The target was a BolA family transcriptional regulator from Alphaproteobacteria.

Target sequence: MGKIAAAIKEKLTIAFNPSQLEVRDESHKHAGHAGHAAHAAEHGSSGESHFHVIIRSEKFDGLSRLAKHRAVMEVLDEEMKLIHAFSLDADC

Starting nanobody, numbered sequentially rather than by an antibody scheme: QLQLVESGGGLVQAGGSLRLSCTASGSIDNMGWFRQGPGKEREFVAYINYSGDRTYYADSVKGRFTISRDNAKNTLYLQMNSLKSEDTAVYYCAANNLLSGFKIVWGKGTRVTVSS

The predicted pose of the binder on its target:
């Protein structure tokens, strides 16, 4: 697990105490994209650029789909600056 | 403003023990310990949820460190046993605020130095 993926997992765990959390680094599916190559060179990392997150938490109860997404993005504001693409499956 | 204040850091010989504390100025939810060694990036150490029935540890500290909390005192603890030189770091507590947003609040850190 790369450093960005580890940070995502740790922050979401603290913020949401999830019953299910999966942080998928999908950067390999986008290898060869110009944005991916630039991202890897800029950060000097493993090329962590594309993530899909599945999270289930009772903290999402009563939130609209948009509010759930906003809550996750608020927690990950630093990580969003470091990656190219992020997709989210958030629910109770 | 929620504030987290760590204490209990210091100089200790390898093989020794220390207990860190983190006191919150207000209501806190899930909590964790992180550390940053010299020239390294911050890394996860341990996590505890509000009720205390879920805990997680980094592999490097499992079996040596124990996280616990006292919700009546708004205080988080880290019992560190069998300390090694690689445990030398500034230790930070982090918490989710029960009352505002979802952002994580960080303490200022307490320094632990393990001498051989």
């Amino acid at each position: 697990m790369g450093k960005i993926a580890a940070a995502i997992k740790e922050k979401l765990t603290i913020a949401f105490n999830p019953s299910q959390l999966e942080v998928r680094d999908e950067s390999h599916k986008h290898a060869g994209h110009a944005g991916h190559a630039a991202h890897a060179a800029e950060h000097g990392s493993s090329g962590e650029s594309h993530f899909h997150v599945i999270i289930r938490s009772e903290k999402f109860d009563g939130l609209s789909r948009l509010a759930k997404h906003r809550a996750v993005m608020e927690v990950l504001d630093e990580e969003m600056k470091l990656i190219h693409a992020f997709s989210l499956d958030a629910d109770c | 403003q929620l504030q987290l204040v760590e204490s209990g850091g210091g100089l200790v010989q390898a093989g020794g023990s220390l207990r860190l504390s983190c006191t919150a100025s207000g209501s806190i939810d899930n909590m964790g310990w992180f550390r940053q060694g010299p020239g390294k990036e911050r890394e996860f150490v341990a996590y505890i949820n509000y009720s205390g029935d879920r805990t997680y540890y980094a592999d490097s500290v499992k079996g040596r460190f124990t996280i616990s909390r006292d919700n009546a005192k708004n205080t988080l603890y880290l019992q560190m046993n069998s300390l090694k030189s690689e445990d030398t770091a500034v230790y930070y507590c982090a918490a989710n605020n029960l009352l505002s947003g979802f952002k994580i609040v960080w303490g200022k850190g307490t320094r632990v130095t393990v001498s051989s």

Every structure and every effect on binding described here was computed, not measured.

## Trial 1: Asn30→Trp

Asn30, in the nanobody's CDR1, lay against target Ile14 and hydrogen-bonded to its backbone. With tryptophan there, the design was far less likely to bind, by the model, and the starting design remained the running best. No reliable pose emerged, probably because the indole was too large for a spot so close to the target's main chain.

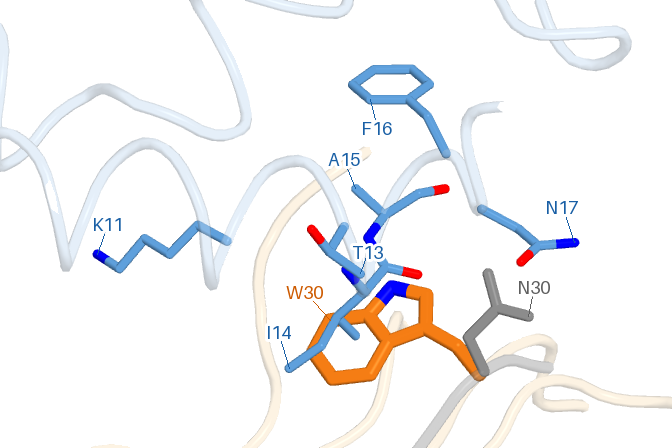
Asn30→Trp laid onto the earlier design's pose near target Ile14 and Ala15, with the old side chain gray, the new one orange and target residues blue. Only one of the repeated predictions is pictured each time, with dashes for its possible hydrogen bonds; the discussion ignores those that don't recur across predictions.

## Trial 2: Asn30→Ile

The same asparagine, with its hold on target Ile14, was next changed to isoleucine. The model rated this variant far less likely to bind than the running best and could not place it with confidence. Isoleucine is much closer to asparagine in size, which suggested that losing the hydrogen-bonding amide mattered as well as bulk.

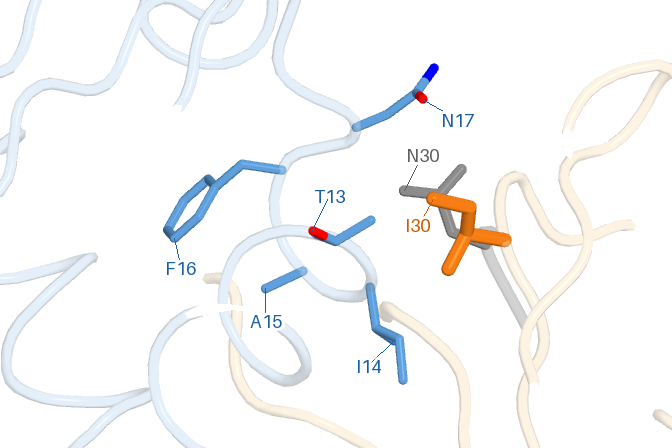
Asn30→Ile beside target residues Thr13 through Asn17.

## Trial 3: Arg54→Asn

Arg54, in CDR2, hydrogen-bonded to a target loop through the backbone of Asn17 and Pro18 and the side chain of Asn17. Shortening it to asparagine left the predicted likelihood of binding about the same, and the mutation was not kept. Asn54 only grazed target Asn17, so the arginine's hydrogen bonds were apparently worth less than they looked.

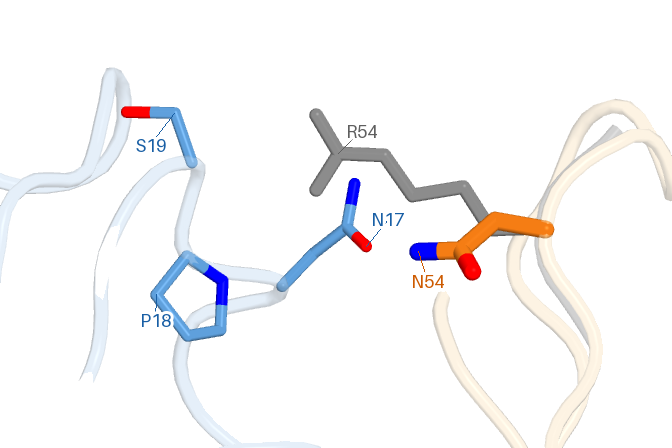
Arg54→Asn with target Asn17, Pro18 and Ser19.

## Trial 4: Arg54→Leu

Leucine then replaced the arginine that reached target Asn17 and Pro18. By the model, this design was less likely to bind than the running best, and its pose was uncertain. Since asparagine had given up the same hydrogen bonds without penalty, the likelier problem was a hydrophobic side chain in polar surroundings.

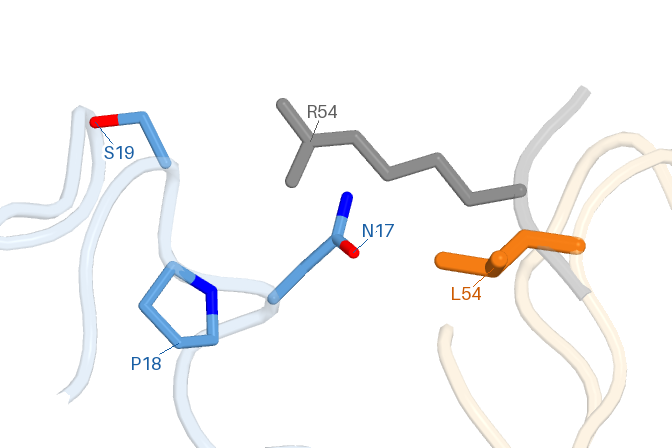
Arg54→Leu near target Asn17, Pro18 and Ser19.

## Trial 5: Asn30→Leu

Leucine was also tried in place of Asn30, the hydrogen-bond partner of the target's Ile14 backbone. Binding became far less likely in the prediction, and no dependable complex formed. Leucine has nearly the shape of asparagine without its polar atoms, which strengthened the case that the amide itself was needed.

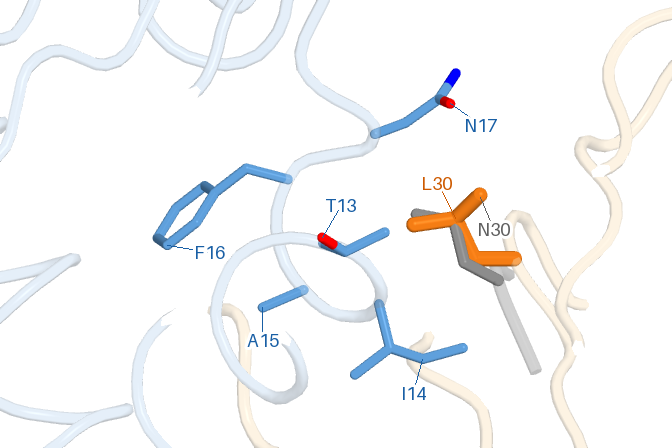
Asn30→Leu next to target Ile14 and its neighbours.

## Trial 6: Gly101→Ile

Gly101, in CDR3, made only glancing contact with target Glu74. The isoleucine variant was less likely to bind than the running best, according to the model. The added side chain found no lasting partner on the target, and its β-branch may have restricted a loop that relied on glycine's backbone freedom.

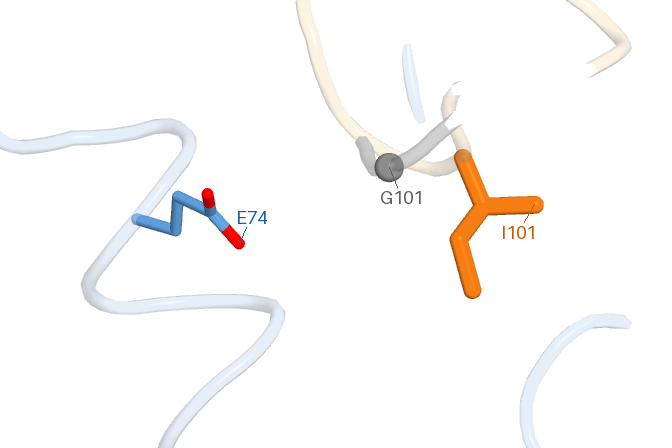
Gly101→Ile with target Glu74.

## Trial 7: Asn96→Met

Asn96, early in CDR3, rested on Ile14 and Ala15 of a target helix and hydrogen-bonded to the Ala15 backbone. Methionine made the nanobody less likely to bind in the model. There was no trustworthy pose to inspect, but the longer side chain may not have fitted so near the helix.

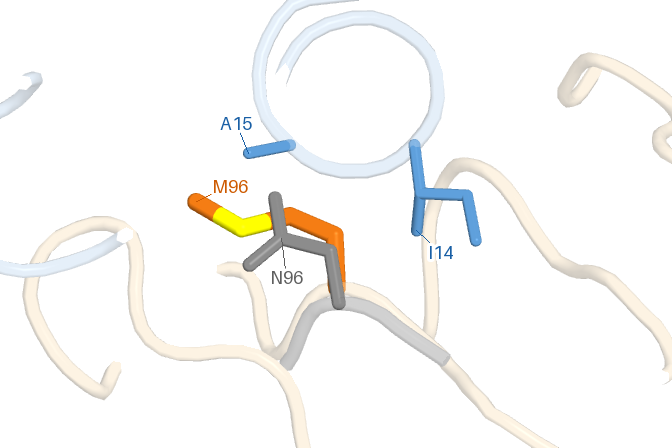
Asn96→Met beside target Ile14 and Ala15.

## Trial 8: Asn96→Thr

Threonine was the next replacement for Asn96, against target Ile14 and Ala15. The model judged this design more likely to bind, and it became the running best, carrying Thr96 into later trials. Thr96 still packed against both target residues, although the backbone hydrogen bond was gone. Taken with methionine, this suggested that a compact fit counted for more here than that bond.

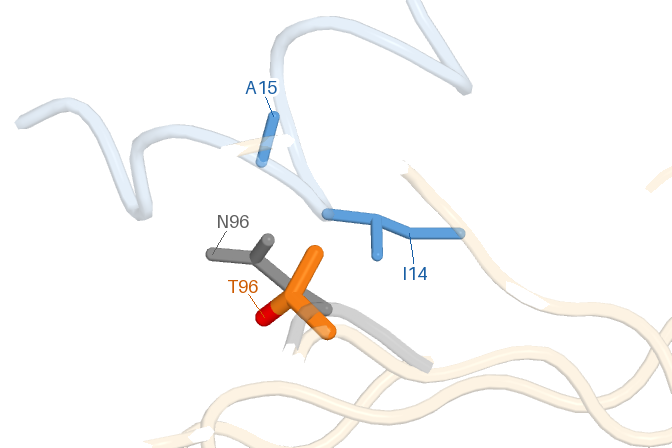
Asn96→Thr beside target Ile14 and Ala15.

## Trial 9: Tyr50→Gly

Tyr50 sat in CDR2 without any persistent contact with the target. Removing its side chain gave a design predicted to be less likely to bind than the running best. Gly50 made no steady contact either, but binder Tyr56 lost its packing against target Thr13. The effect was probably indirect, through a loosening of CDR2.

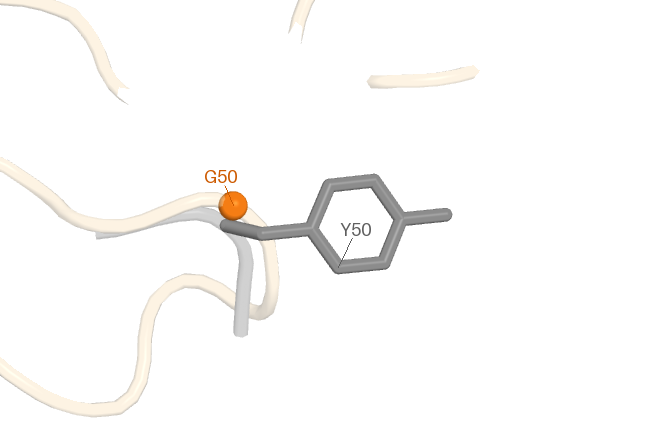
Tyr50→Gly, with no target residue close enough to be drawn.

## Trial 10: Asn30→Trp

Tryptophan was tried again at position 30, now alongside Thr96, where the asparagine still packed and hydrogen-bonded against target Ile14. By the model, the variant was far less likely to bind than the running best. It again lacked a convincing pose, so the change in CDR3 had apparently done nothing to accommodate an indole.

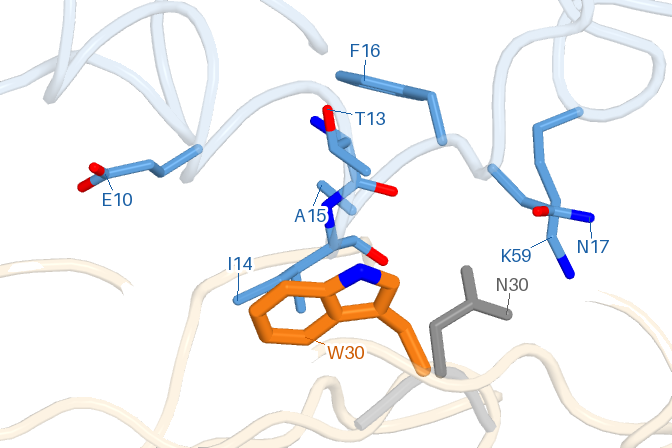
Asn30→Trp laid onto the earlier design's pose, with target residues including Glu10, Ile14 and Lys59.

## Trial 11: Asp29→Glu

Asp29, in CDR1, formed a salt bridge with target Lys59. Lengthening it by one methylene left the design far less likely to bind, in the model's estimate. Glu29 kept the salt bridge, but binder Asn49 came away from target Asn17, and binder Tyr56 from target Thr13. Holding the ion pair with a longer side chain may have shifted the nanobody at the expense of those contacts.

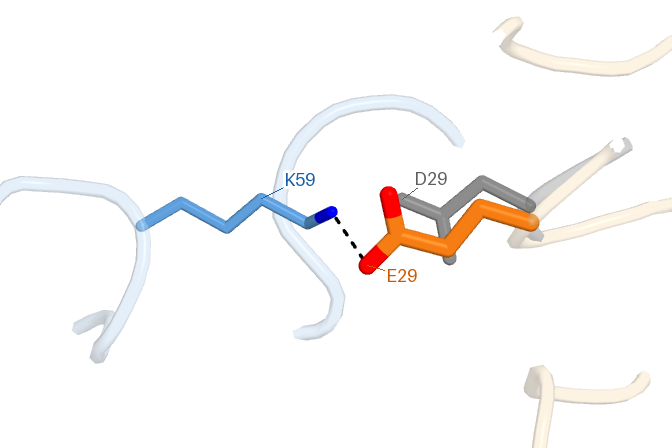
Asp29→Glu with target Lys59.

## Trial 12: Asp29→Asn

Here the aspartate paired with target Lys59 kept its size but lost its charge. The model found the result far less likely to bind than the running best and settled on no clear pose. Together, the two substitutions implied that this position needed both a negative charge and a short reach.

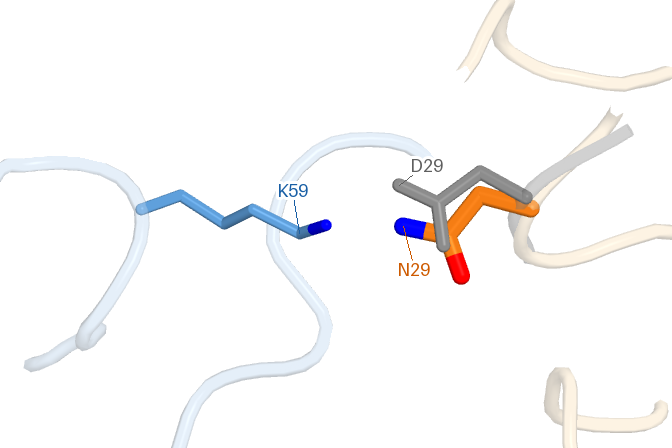
Asp29→Asn with target Lys59.

## Trial 13: Phe102→Tyr

Phe102, in CDR3, sat on a hydrophobic patch formed by target Phe16 and Ala71. Adding a hydroxyl made binding less likely, by the model. Tyr102 touched the same two residues, so the contacts did not explain the drop. One possibility was the cost of stripping water from a polar group in a nonpolar site.

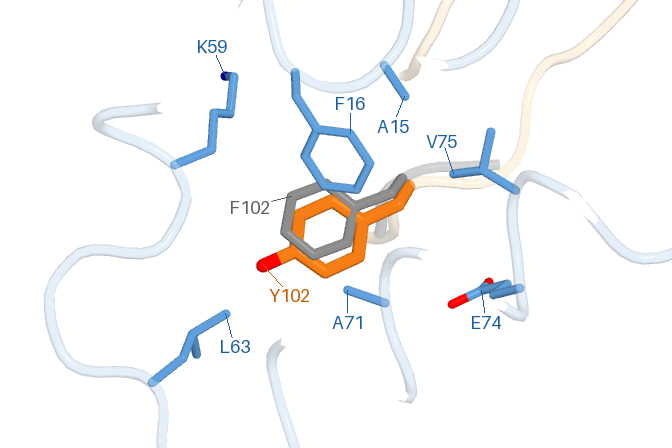
Phe102→Tyr among target residues including Phe16, Leu63, Ala71 and Val75.

## Trial 14: Asn30→Phe

Phenylalanine took the place of Asn30, at the backbone of target Ile14. This design was computed to be far less likely to bind than the running best, and its placement was unreliable. Like the other replacements here, it presumably could not reproduce the small amide's close approach and hydrogen bond.

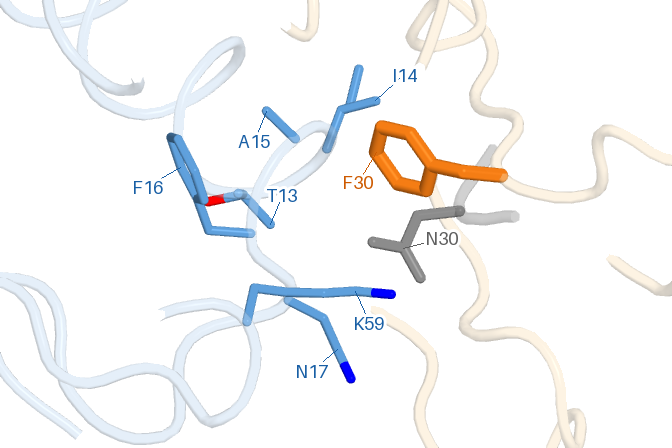
Asn30→Phe laid onto the earlier design's pose, near target Thr13 through Asn17 and Lys59.

## Trial 15: Thr55→Ile

Thr55, at the end of CDR2, had no stable contact with the target, though its neighbours Arg54 and Tyr56 both did. With isoleucine, the nanobody was more likely to bind, by the model, and Ile55 joined Thr96 in the running best. Ile55 did not engage the target either, so direct contacts could not account for the gain. A more hydrophobic β-branched residue may have steadied the segment carrying those neighbours.

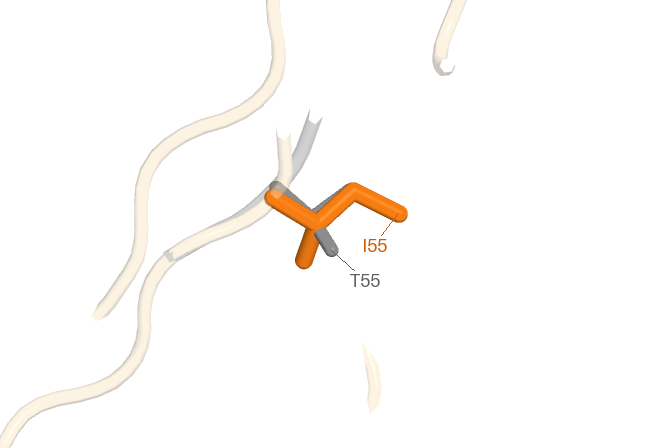
Thr55→Ile, with no target residue near enough to show.

## Trial 16: Leu98→Arg

Leu98, in CDR3, had no regular partner on the target. The arginine variant was about as likely to bind as the running best in the prediction, and leucine was retained. Arg98 brought a positive charge near target Lys59, but any repulsion seemed small, perhaps because solvent screened it.

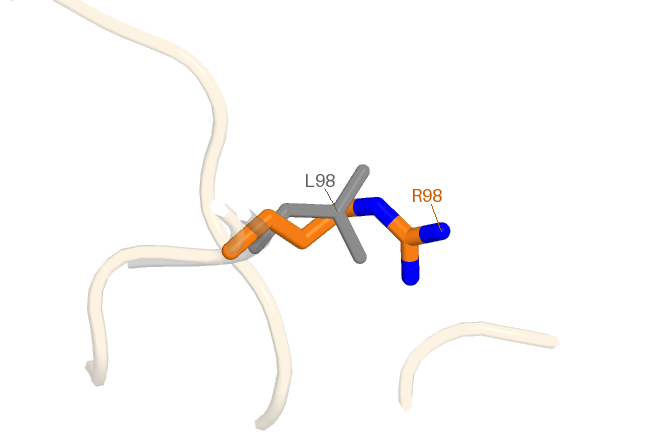
Leu98→Arg, with no target residue within drawing range.

## Trial 17: Arg54→Tyr

An aromatic ring replaced the arginine that hydrogen-bonded to target Asn17 and Pro18. The modelled design was far less likely to bind than the running best. Tyr54 made no sustained contact with the target, and binder Tyr56 slipped off target Thr13. As with leucine, a largely nonpolar side chain seemed to suit this position poorly, and the rigid ring may also have disturbed its neighbours.

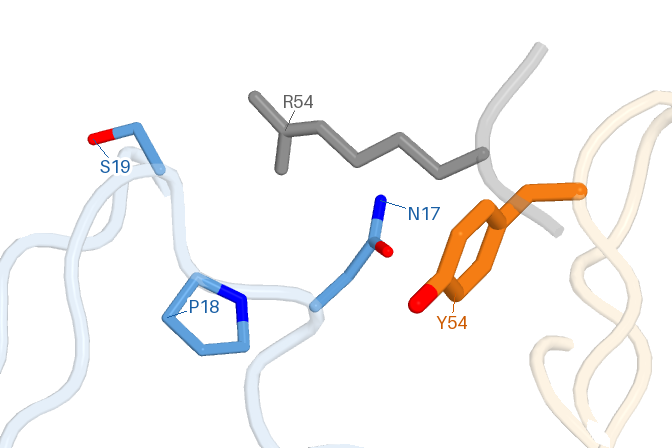
Arg54→Tyr near target Asn17, Pro18 and Ser19.

## Trial 18: Ala94→Trp

Ala94, at the base of CDR3, only brushed target Ile14. Tryptophan made the design far less likely to bind, by the model, and no credible pose remained. Several binder side chains already surrounded that isoleucine, so the light contact probably did not mean there was room for an indole.

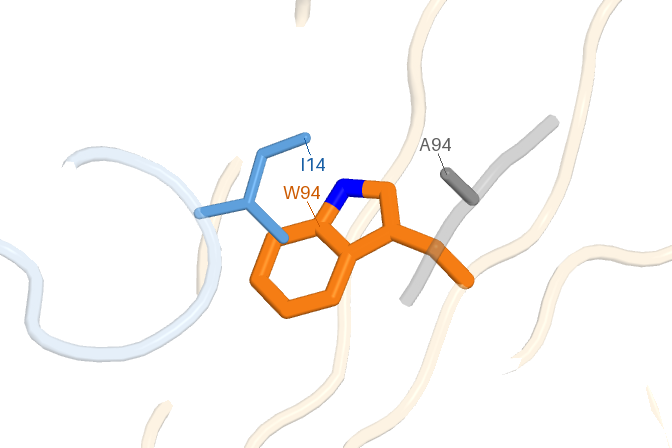
Ala94→Trp beside target Ile14.

## The best design and what the target wants

The best design carried Thr55→Ile + Asn96→Thr and was far more likely to bind than the starting nanobody, by the model.

Final sequence: QLQLVESGGGLVQAGGSLRLSCTASGSIDNMGWFRQGPGKEREFVAYINYSGDRIYYADSVKGRFTISRDNAKNTLYLQMNSLKSEDTAVYYCAATNLLSGFKIVWGKGTRVTVSS

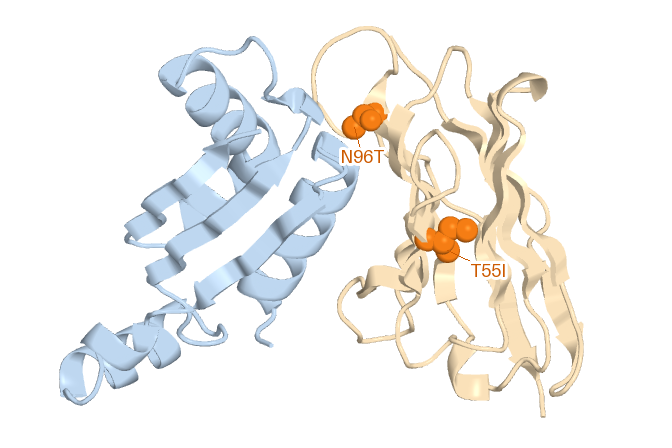
The whole final complex, with the target pale blue, the binder pale orange, and the side chains from Thr55→Ile + Asn96→Thr as orange spheres.

The interface, predicted with moderate confidence, centred on target Ile14, which was enclosed by binder Asn30, Phe34, Tyr47, Thr96 and Ile104. Along the same helix, binder Phe34 and Phe44 covered target Glu10, while binder Tyr47 and Tyr56 covered target Thr13. Binder Tyr47, Asn49 and Arg54 met the target loop at Asn17, and binder Phe102 lay against target Phe16, Lys59 and Ala71. Salt bridges joined binder Asp29 to target Lys59 and binder Glu41 to target Lys3. Many of these binder positions were never varied, so their importance rested on the modelled structure alone.

Among the binder positions tested, the predictions favored a small amide at 30 for the target's Ile14 backbone, a short acid at 29 for its Lys59, a compact threonine at 96 against its helix, and a plain phenyl ring at 102 for its hydrophobic patch. Position 54 accepted either polar arginine or asparagine. Away from close contact, the model preferred isoleucine at 55, tyrosine at 50 and glycine at 101, possibly because they supported the shape of the binding loops. It disfavored large side chains at 30, 94 and 96, leucine or tyrosine at 54, a hydroxyl on the ring at 102, and either lengthening or neutralizing the acid at 29.